Q: A tyrosine on one helix of the target has several binder side chains gathered around it. What are the two proteins?

A: The target is the FdxN element excision controlling factor protein from Cyanobacteriota, possibly a single domain of it, and the binder is a 72-residue minibinder. All structures and verdicts on binding here are computed, with no experiment behind them.

Q: The target's sequence is: MDKLNLYRELIQKLLTARAKLRSKSDPVESQTIFDTTKDHYQLVHVGWKDSSTRIYGCVLHIDIKDGKIWVQHDGTEDAIADQLVSEGVPKQDIVIAYHAPHVRQYTEFAVG

The starting binder, our first parent, is: SDFKNLSKKEKKLAKKIAKKFKKDLKKKGLKKAKKMSEEEVLKALYKFQRKQPKFRQASDKVVFYAVSLLKQ

Backbone model:
Amino acid sequence: MDKLNLYRELIQKLLTARAKLRSKSDPVESQTIFDTTKDHYQLVHVGWKDSSTRIYGCVLHIDIKDGKIWVQHDGTEDAIADQLVSEGVPKQDIVIAYHAPHVRQYTEFAVG
Amino acid sequence: SDFKNLSKKEKKLAKKIAKKFKKDLKKKGLKKAKKMSEEEVLKALYKFQRKQPKFRQASDKVVFYAVSLLKQ
């Protein structure tokens, strides 16, 4: 399996696992949204926490772009970039994309 | 960087980030932020921010303001 297909499989595995962490009794859904053709991967929370509290938001947004993993948004407790490294992804194949390009040099990950 | 455009909420967040980061440096036995270069502070602060979900959403302007507070 080539590197990009390994990254596609890993990202889908990680987001699917995180979606399953939510309690079945929780009225708010965790939805995975995967476009494996264009390499856009999201985890979203959607629903009503109670009768008056709307929950709708992106928890994770990851792209594969230019042969690298771009973390566009990360609202998780344990930084997804560090989890990717622990799964064997080289730091230089990860872009912390929610930082502006000119500050990415300070992140220890790839600039782009 | 022009910090006049930061809201009261953003400035409060930057102060909290700076305070917690100073505590973290002391806990780890690392040198004080004002003895670090600005680049060293930025690199350490971005790593600290990434590991702190409450601070991860802070804008880069908020982070730069926190650096300025740490270097005063």

Binder L42, in helix 2, rests on that tyrosine, Y106, and F64, in helix 3, on target V103. How would L42V/F64S change the interaction?

A: It is predicted to weaken it. V42 still reaches Y106, but S64 loses touch with the target. Binder D60 gains a hydrogen bond to H102, while E39 leaves Y106. Smaller side chains probably cover this helix less well.

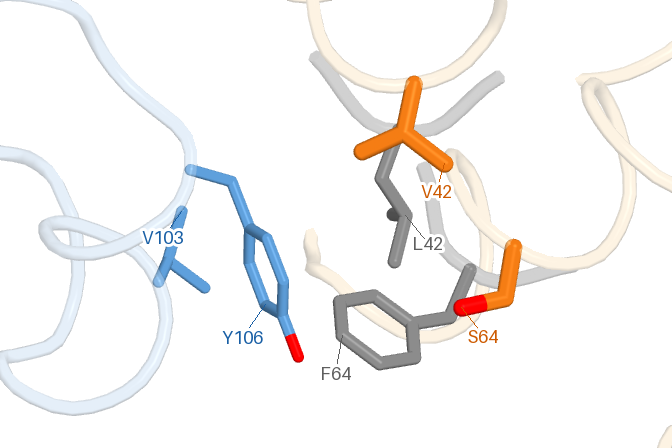
L42V/F64S near target V103 and Y106, with old side chains gray, new ones orange and target residues blue. These views use one predicted model apiece and draw its polar contacts as dashes; a bond that most other predictions lack is treated as absent in the text.

Q: Is L42K/F64Y, at those same contacts with Y106 and V103, bad news for binding?

A: Neither good nor bad, by the prediction, so the parent stays. K42 lies against Y106 and Y64 against V103. Lysine's hydrocarbon stem can plausibly stand in for leucine, and tyrosine keeps the ring.

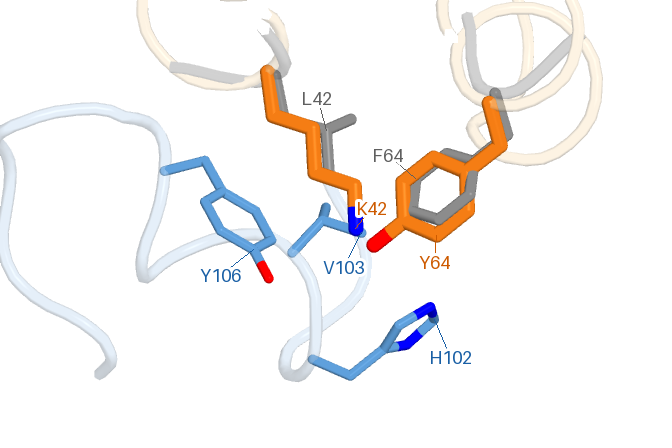
L42K/F64Y beside target H102, V103 and Y106.

Q: Binder R50 touches target A79 and F109 and forms salt bridges with D82 and E108, while K51 also pairs with D82. Does binding get worse or better with R50V/K51H?

A: Much worse, the model says. V50 only grazes the target, and H51 hydrogen-bonds to D82. New contacts elsewhere, including binder K47 on T107, apparently cannot replace the salt bridges to this acidic patch.

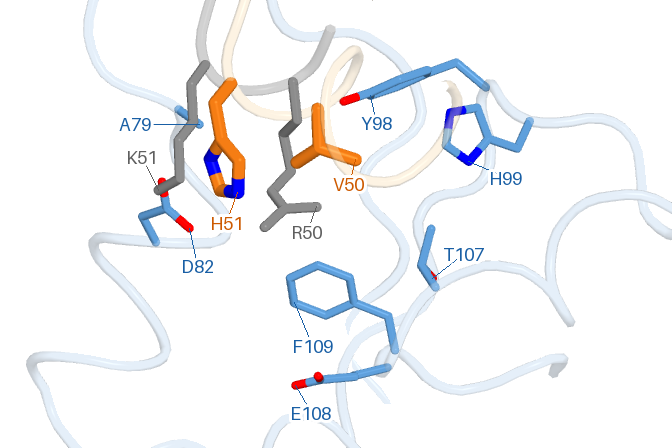
R50V/K51H with target A79, D82, E108 and F109.

Q: Binder loop residue R56 pairs with target D74, lies against Y98 and hydrogen-bonds to the backbone of D74 and T76. D60, in helix 3, bonds to H99 and the A100 backbone and touches V103. What would R56Y/D60N do?

A: It would sharply weaken predicted binding. The mutant cannot be placed reliably on the target, so its contacts are unknown. Both swaps remove a charge from a polar network, and either could be responsible.

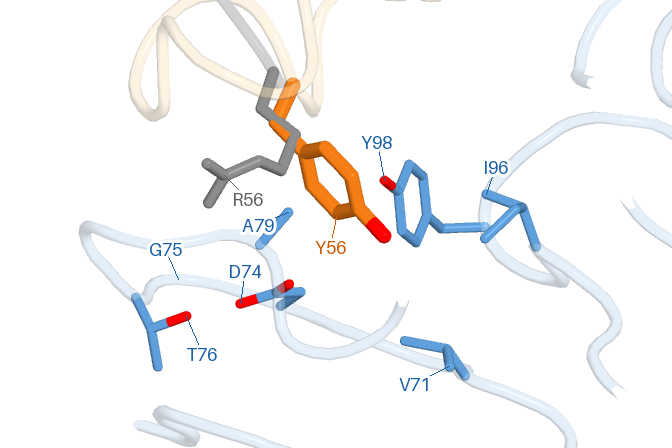
R56Y laid onto the parent's pose, near target D74, T76 and Y98.

Q: Binder Y46, in helix 2, sits against target H99, V103 and Y106. Is Y46R bad news?

A: Yes, very bad news in the prediction, and no trustworthy pose emerges. A flexible, charged arginine is probably a poor substitute for a flat ring on this largely nonpolar surface.

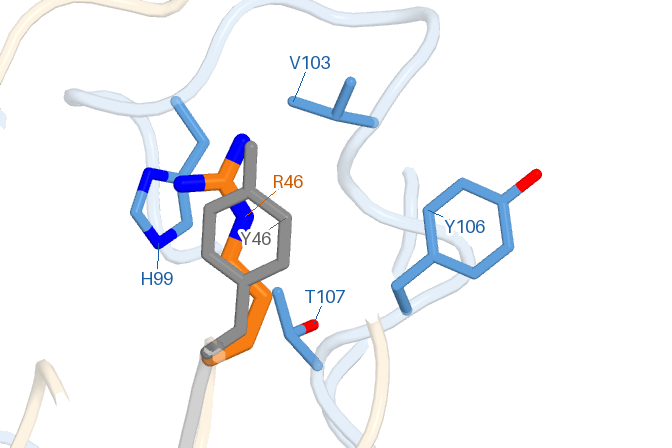
Y46R with target H99, V103 and Y106.

Q: Does K4D/Y46F make things worse or better? It alters that same ring and a binder loop lysine with no stable target contact.

A: Better, as computed, and this mutant becomes the parent. F46 keeps the contacts with H99, V103 and Y106, and D4 stays off the target. Dropping the hydroxyl may suit a nonpolar spot, but the two swaps cannot be judged separately.

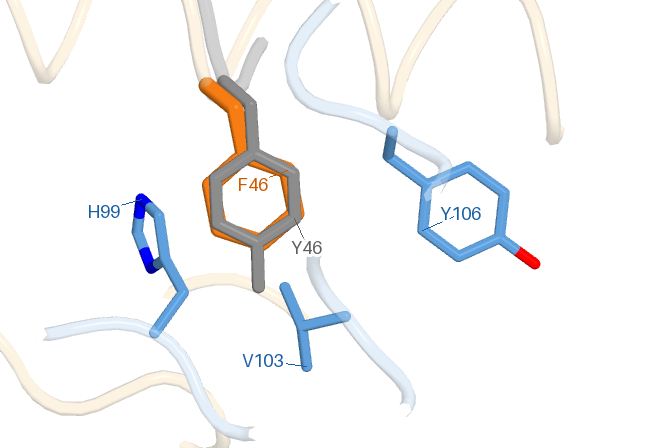
Y46F against target H99, V103 and Y106.

Q: How would R56Y alone, replacing the arginine held by target D74, T76 and Y98, change the interaction?

A: It is expected to weaken it greatly. Y56 makes no lasting contact. Tyrosine has neither arginine's charge nor its several hydrogen-bond donors, which likely explains why this swap is damaging even without D60N.

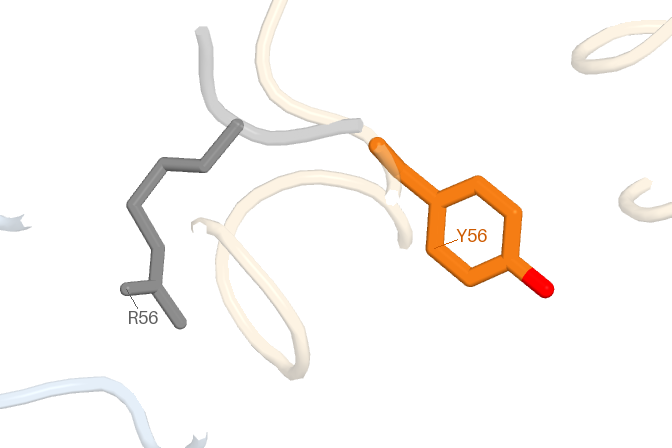
R56Y with the parent laid onto the new pose, and no target residue close enough to draw.

Q: Binder D2 is in a loop with no regular target contact. Is D2N bad news?

A: Predicted binding is about the same, and the swap is not kept. N2 also stays clear of the target, so the charge there probably matters little.

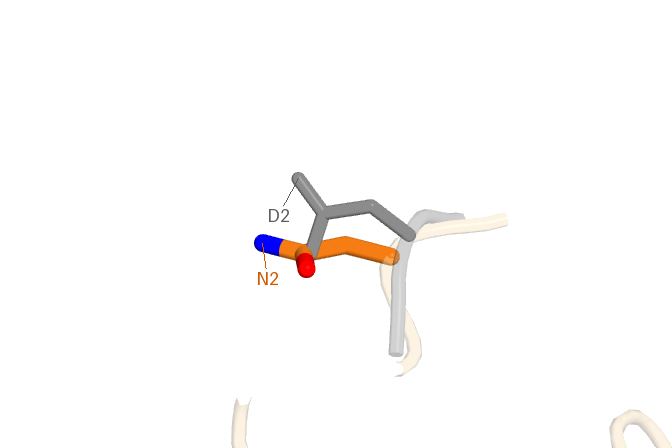
D2N, with no target residue near enough to show.

Q: Binder R50 pairs with target D82 and E108, and loop residue Q57 just brushes H73. Worse or better with R50E/Q57E?

A: Far worse, according to the model. E50 turns to Y98, and E57 touches H73 and Y98 and hydrogen-bonds to H73 and the D74 backbone. Despite these contacts, losing the salt bridges and bringing negative charge to an acidic surface probably costs more.

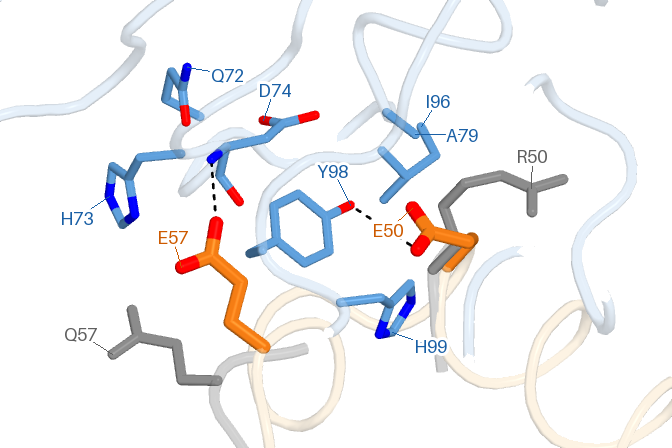
R50E/Q57E near target H73, D74, A79 and Y98.

Q: How would R50Y/P53Y affect things, given those R50 salt bridges and binder P53 resting on target E77?

A: It would weaken the modelled interaction. Y50 touches A79, A81 and F109 and hydrogen-bonds to D82, Y53 spreads over G75, T76 and E77, and binder K47 pairs with E108. Broader packing seems not to make up for the arginine, though losing the loop's rigid proline may also matter.

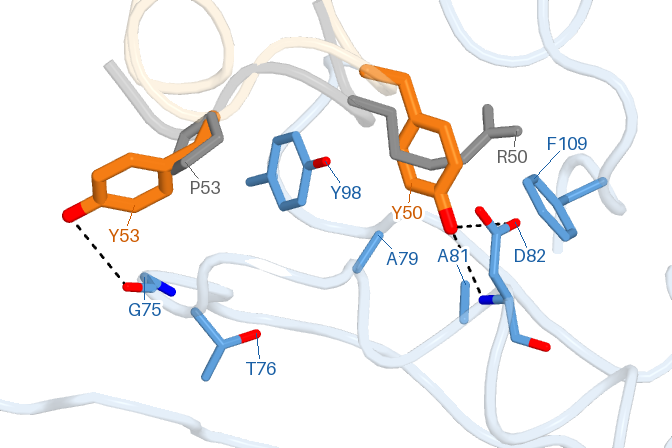
R50Y/P53Y with target G75, T76, A79, D82 and F109.

Q: Binder L42 leans on target Y106, while loop residue Q52 has no consistent contact. Is L42K/Q52T bad news?

A: No, the prediction is good news, and this is the new parent. K42 stays on Y106, binder F64 now reaches it too, and E39 slips away. T52 remains off the target. Since L42K was neutral alongside F64Y, the gain cannot be assigned to lysine alone.

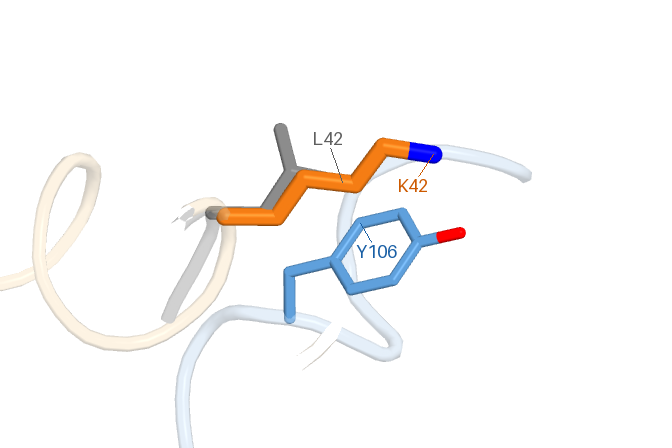
L42K beside target Y106.

Q: Binder K42 lies on Y106, and F46 on H99, V103 and Y106. Does restoring the originals with K42L/F46Y make binding worse or better?

A: Worse, in the model. Both residues keep their partners, but F64 loses Y106. That supports lysine and phenylalanine as a pair, although the contacts explain little of the difference.

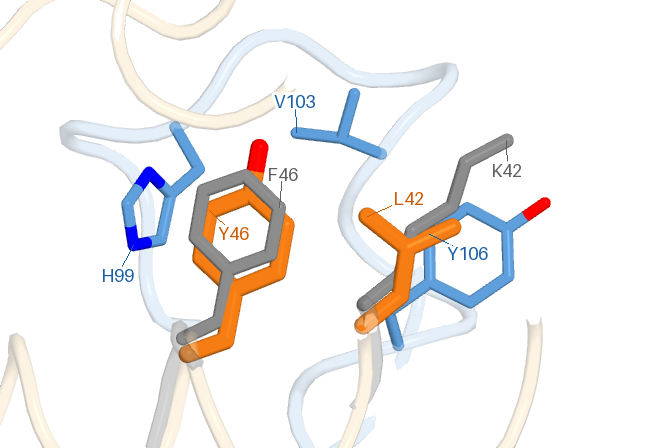
K42L/F46Y with target H99, V103 and Y106.

Q: Binder Q57 has no firm hold on the target in this parent. How would Q57M change the interaction?

A: It is predicted to strengthen it, and the swap is carried forward. M57 settles against target H73, D74 and Y98, and neighbouring R56 adds a hydrogen bond to the E77 backbone. A flexible, nonpolar side chain probably fits between the rings and may steady the arginine.

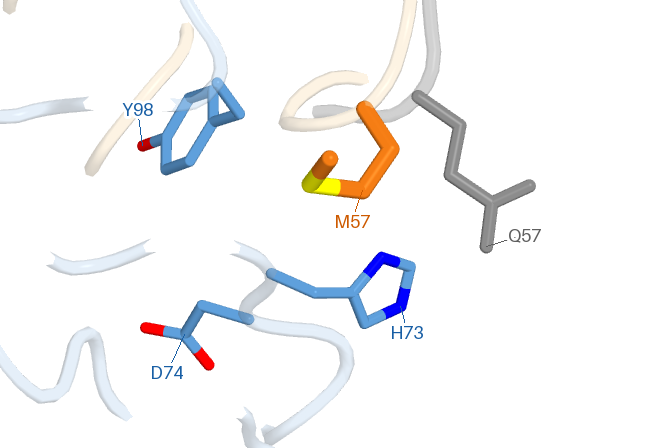
Q57M against target H73, D74 and Y98.

Q: Binder Q49, in helix 2, only skims target H99. Is Q49I bad news?

A: Neither good nor bad, as modelled, so the parent stands. I49 skims H99 too, probably too lightly for its nonpolar surface to help.

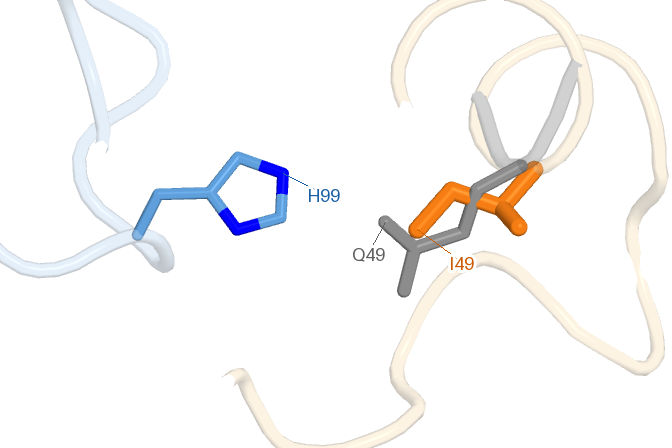
Q49I near target H99.

Q: Binder R56 now grips the target from D74 to A79, along with Y98, and M57 covers H73, D74 and Y98. Worse or better with R56K/M57K?

A: Much worse, computationally. K56 keeps the D74 salt bridge and bonds to the backbone of D74, T76 and D78, but no longer packs on A79 or Y98. K57 comes off the target. Charge alone seems insufficient, though the loss could come from either swap.

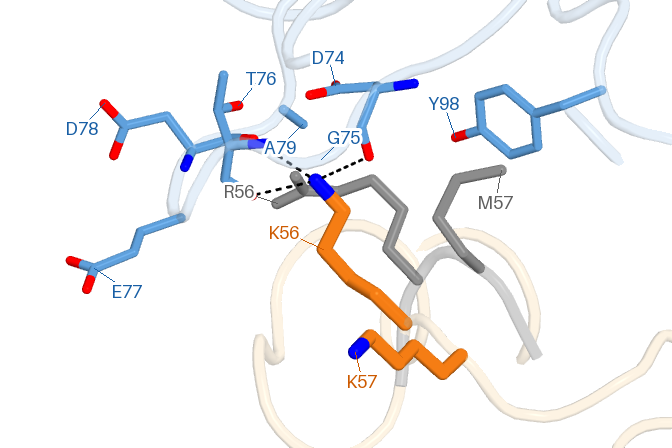
R56K/M57K with target D74 through A79 and Y98.

Q: What would E39K/R56N do? Binder E39, in helix 2, hardly reaches Y106, and R56 has the network just described.

A: It would greatly weaken predicted binding. K39 is just as marginal, N56 keeps only a bond to the T76 backbone, and M57 loses D74 and Y98. Short, neutral asparagine is the likelier cause, and methionine's fit may depend on its neighbour.

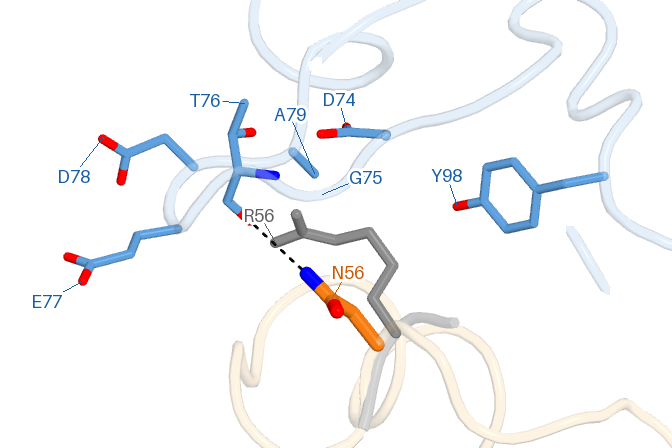
R56N near target D74, T76 and Y98.

Q: Is K42Y/M57Q bad news, with binder K42 on Y106 and M57 on H73, D74 and Y98?

A: Yes, the model ranks it lower. Y42 packs on Y106, joined by E39. Q57 only hydrogen-bonds to the D74 backbone, and R56 loses its bond to E77. This reverses the helpful methionine swap, which may be explanation enough.

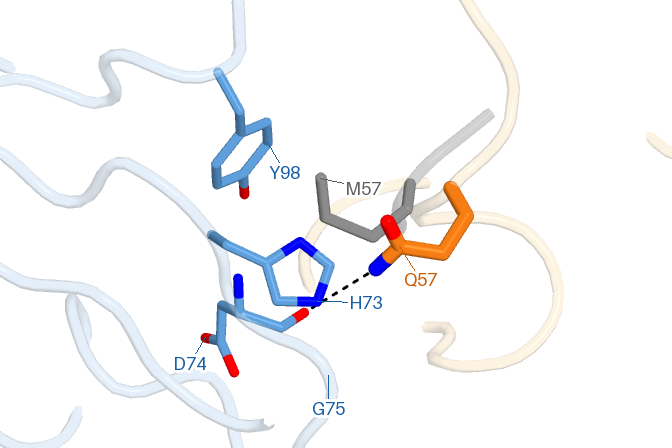
M57Q with target H73, D74 and Y98.

Q: Binder M57 has those same partners, and F64 touches V103 and Y106. Worse or better with M57I/F64Y?

A: Worse, by the prediction. I57 falls out of contact, and R56 loses E77 and A79. Y64 keeps V103 but trades Y106 for packing and a hydrogen bond with H102. Branched isoleucine may lack methionine's reach, though Y64 could share the blame.

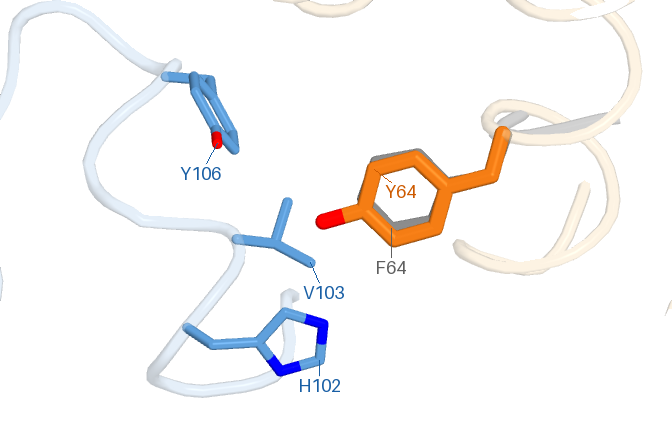
F64Y beside target H102, V103 and Y106.

Q: Which design comes out best overall?

A: The parent carrying K4D/L42K/Y46F/Q52T/Q57M. Its predicted binding is far better than the starting design's, and its interface is modelled with confidence.

Its sequence is: SDFDNLSKKEKKLAKKIAKKFKKDLKKKGLKKAKKMSEEEVKKALFKFQRKTPKFRMASDKVVFYAVSLLKQ

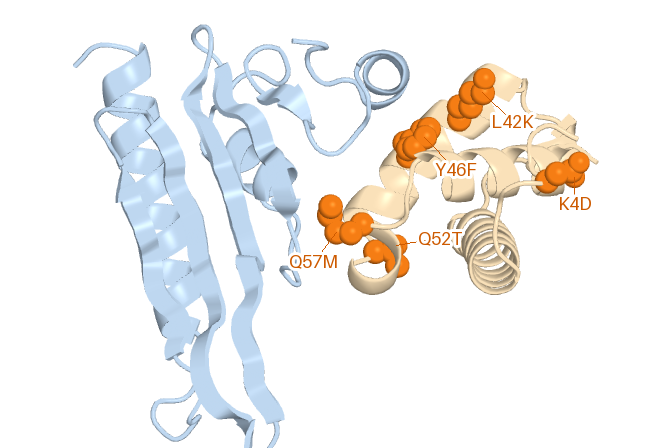
The final complex, with the target pale blue, the binder pale orange and side chains changed from the start as orange spheres.

Q: What does this target want from a binder?

A: The predictions favor arginine at binder position 56, pairing with target D74 and bonding to the nearby backbone, with methionine at 57 against H73 and Y98. They favor positive side chains, R50 and K51, facing target D82.

On the target's helix, they favor phenylalanine at binder positions 46 and 64, over V103 and Y106, with K42 laying its stem on Y106, although these choices were only tested in combinations. Binder D60 bonds to H99 and the A100 backbone, but its own worth is never isolated.

They argue against replacing R56, putting arginine at 46, shrinking 42 and 64 together, or bringing acidic side chains to 50 and 57. The swaps at 2 and 49 make little predicted difference, and extra contacts do not rescue the mutants that give up R50.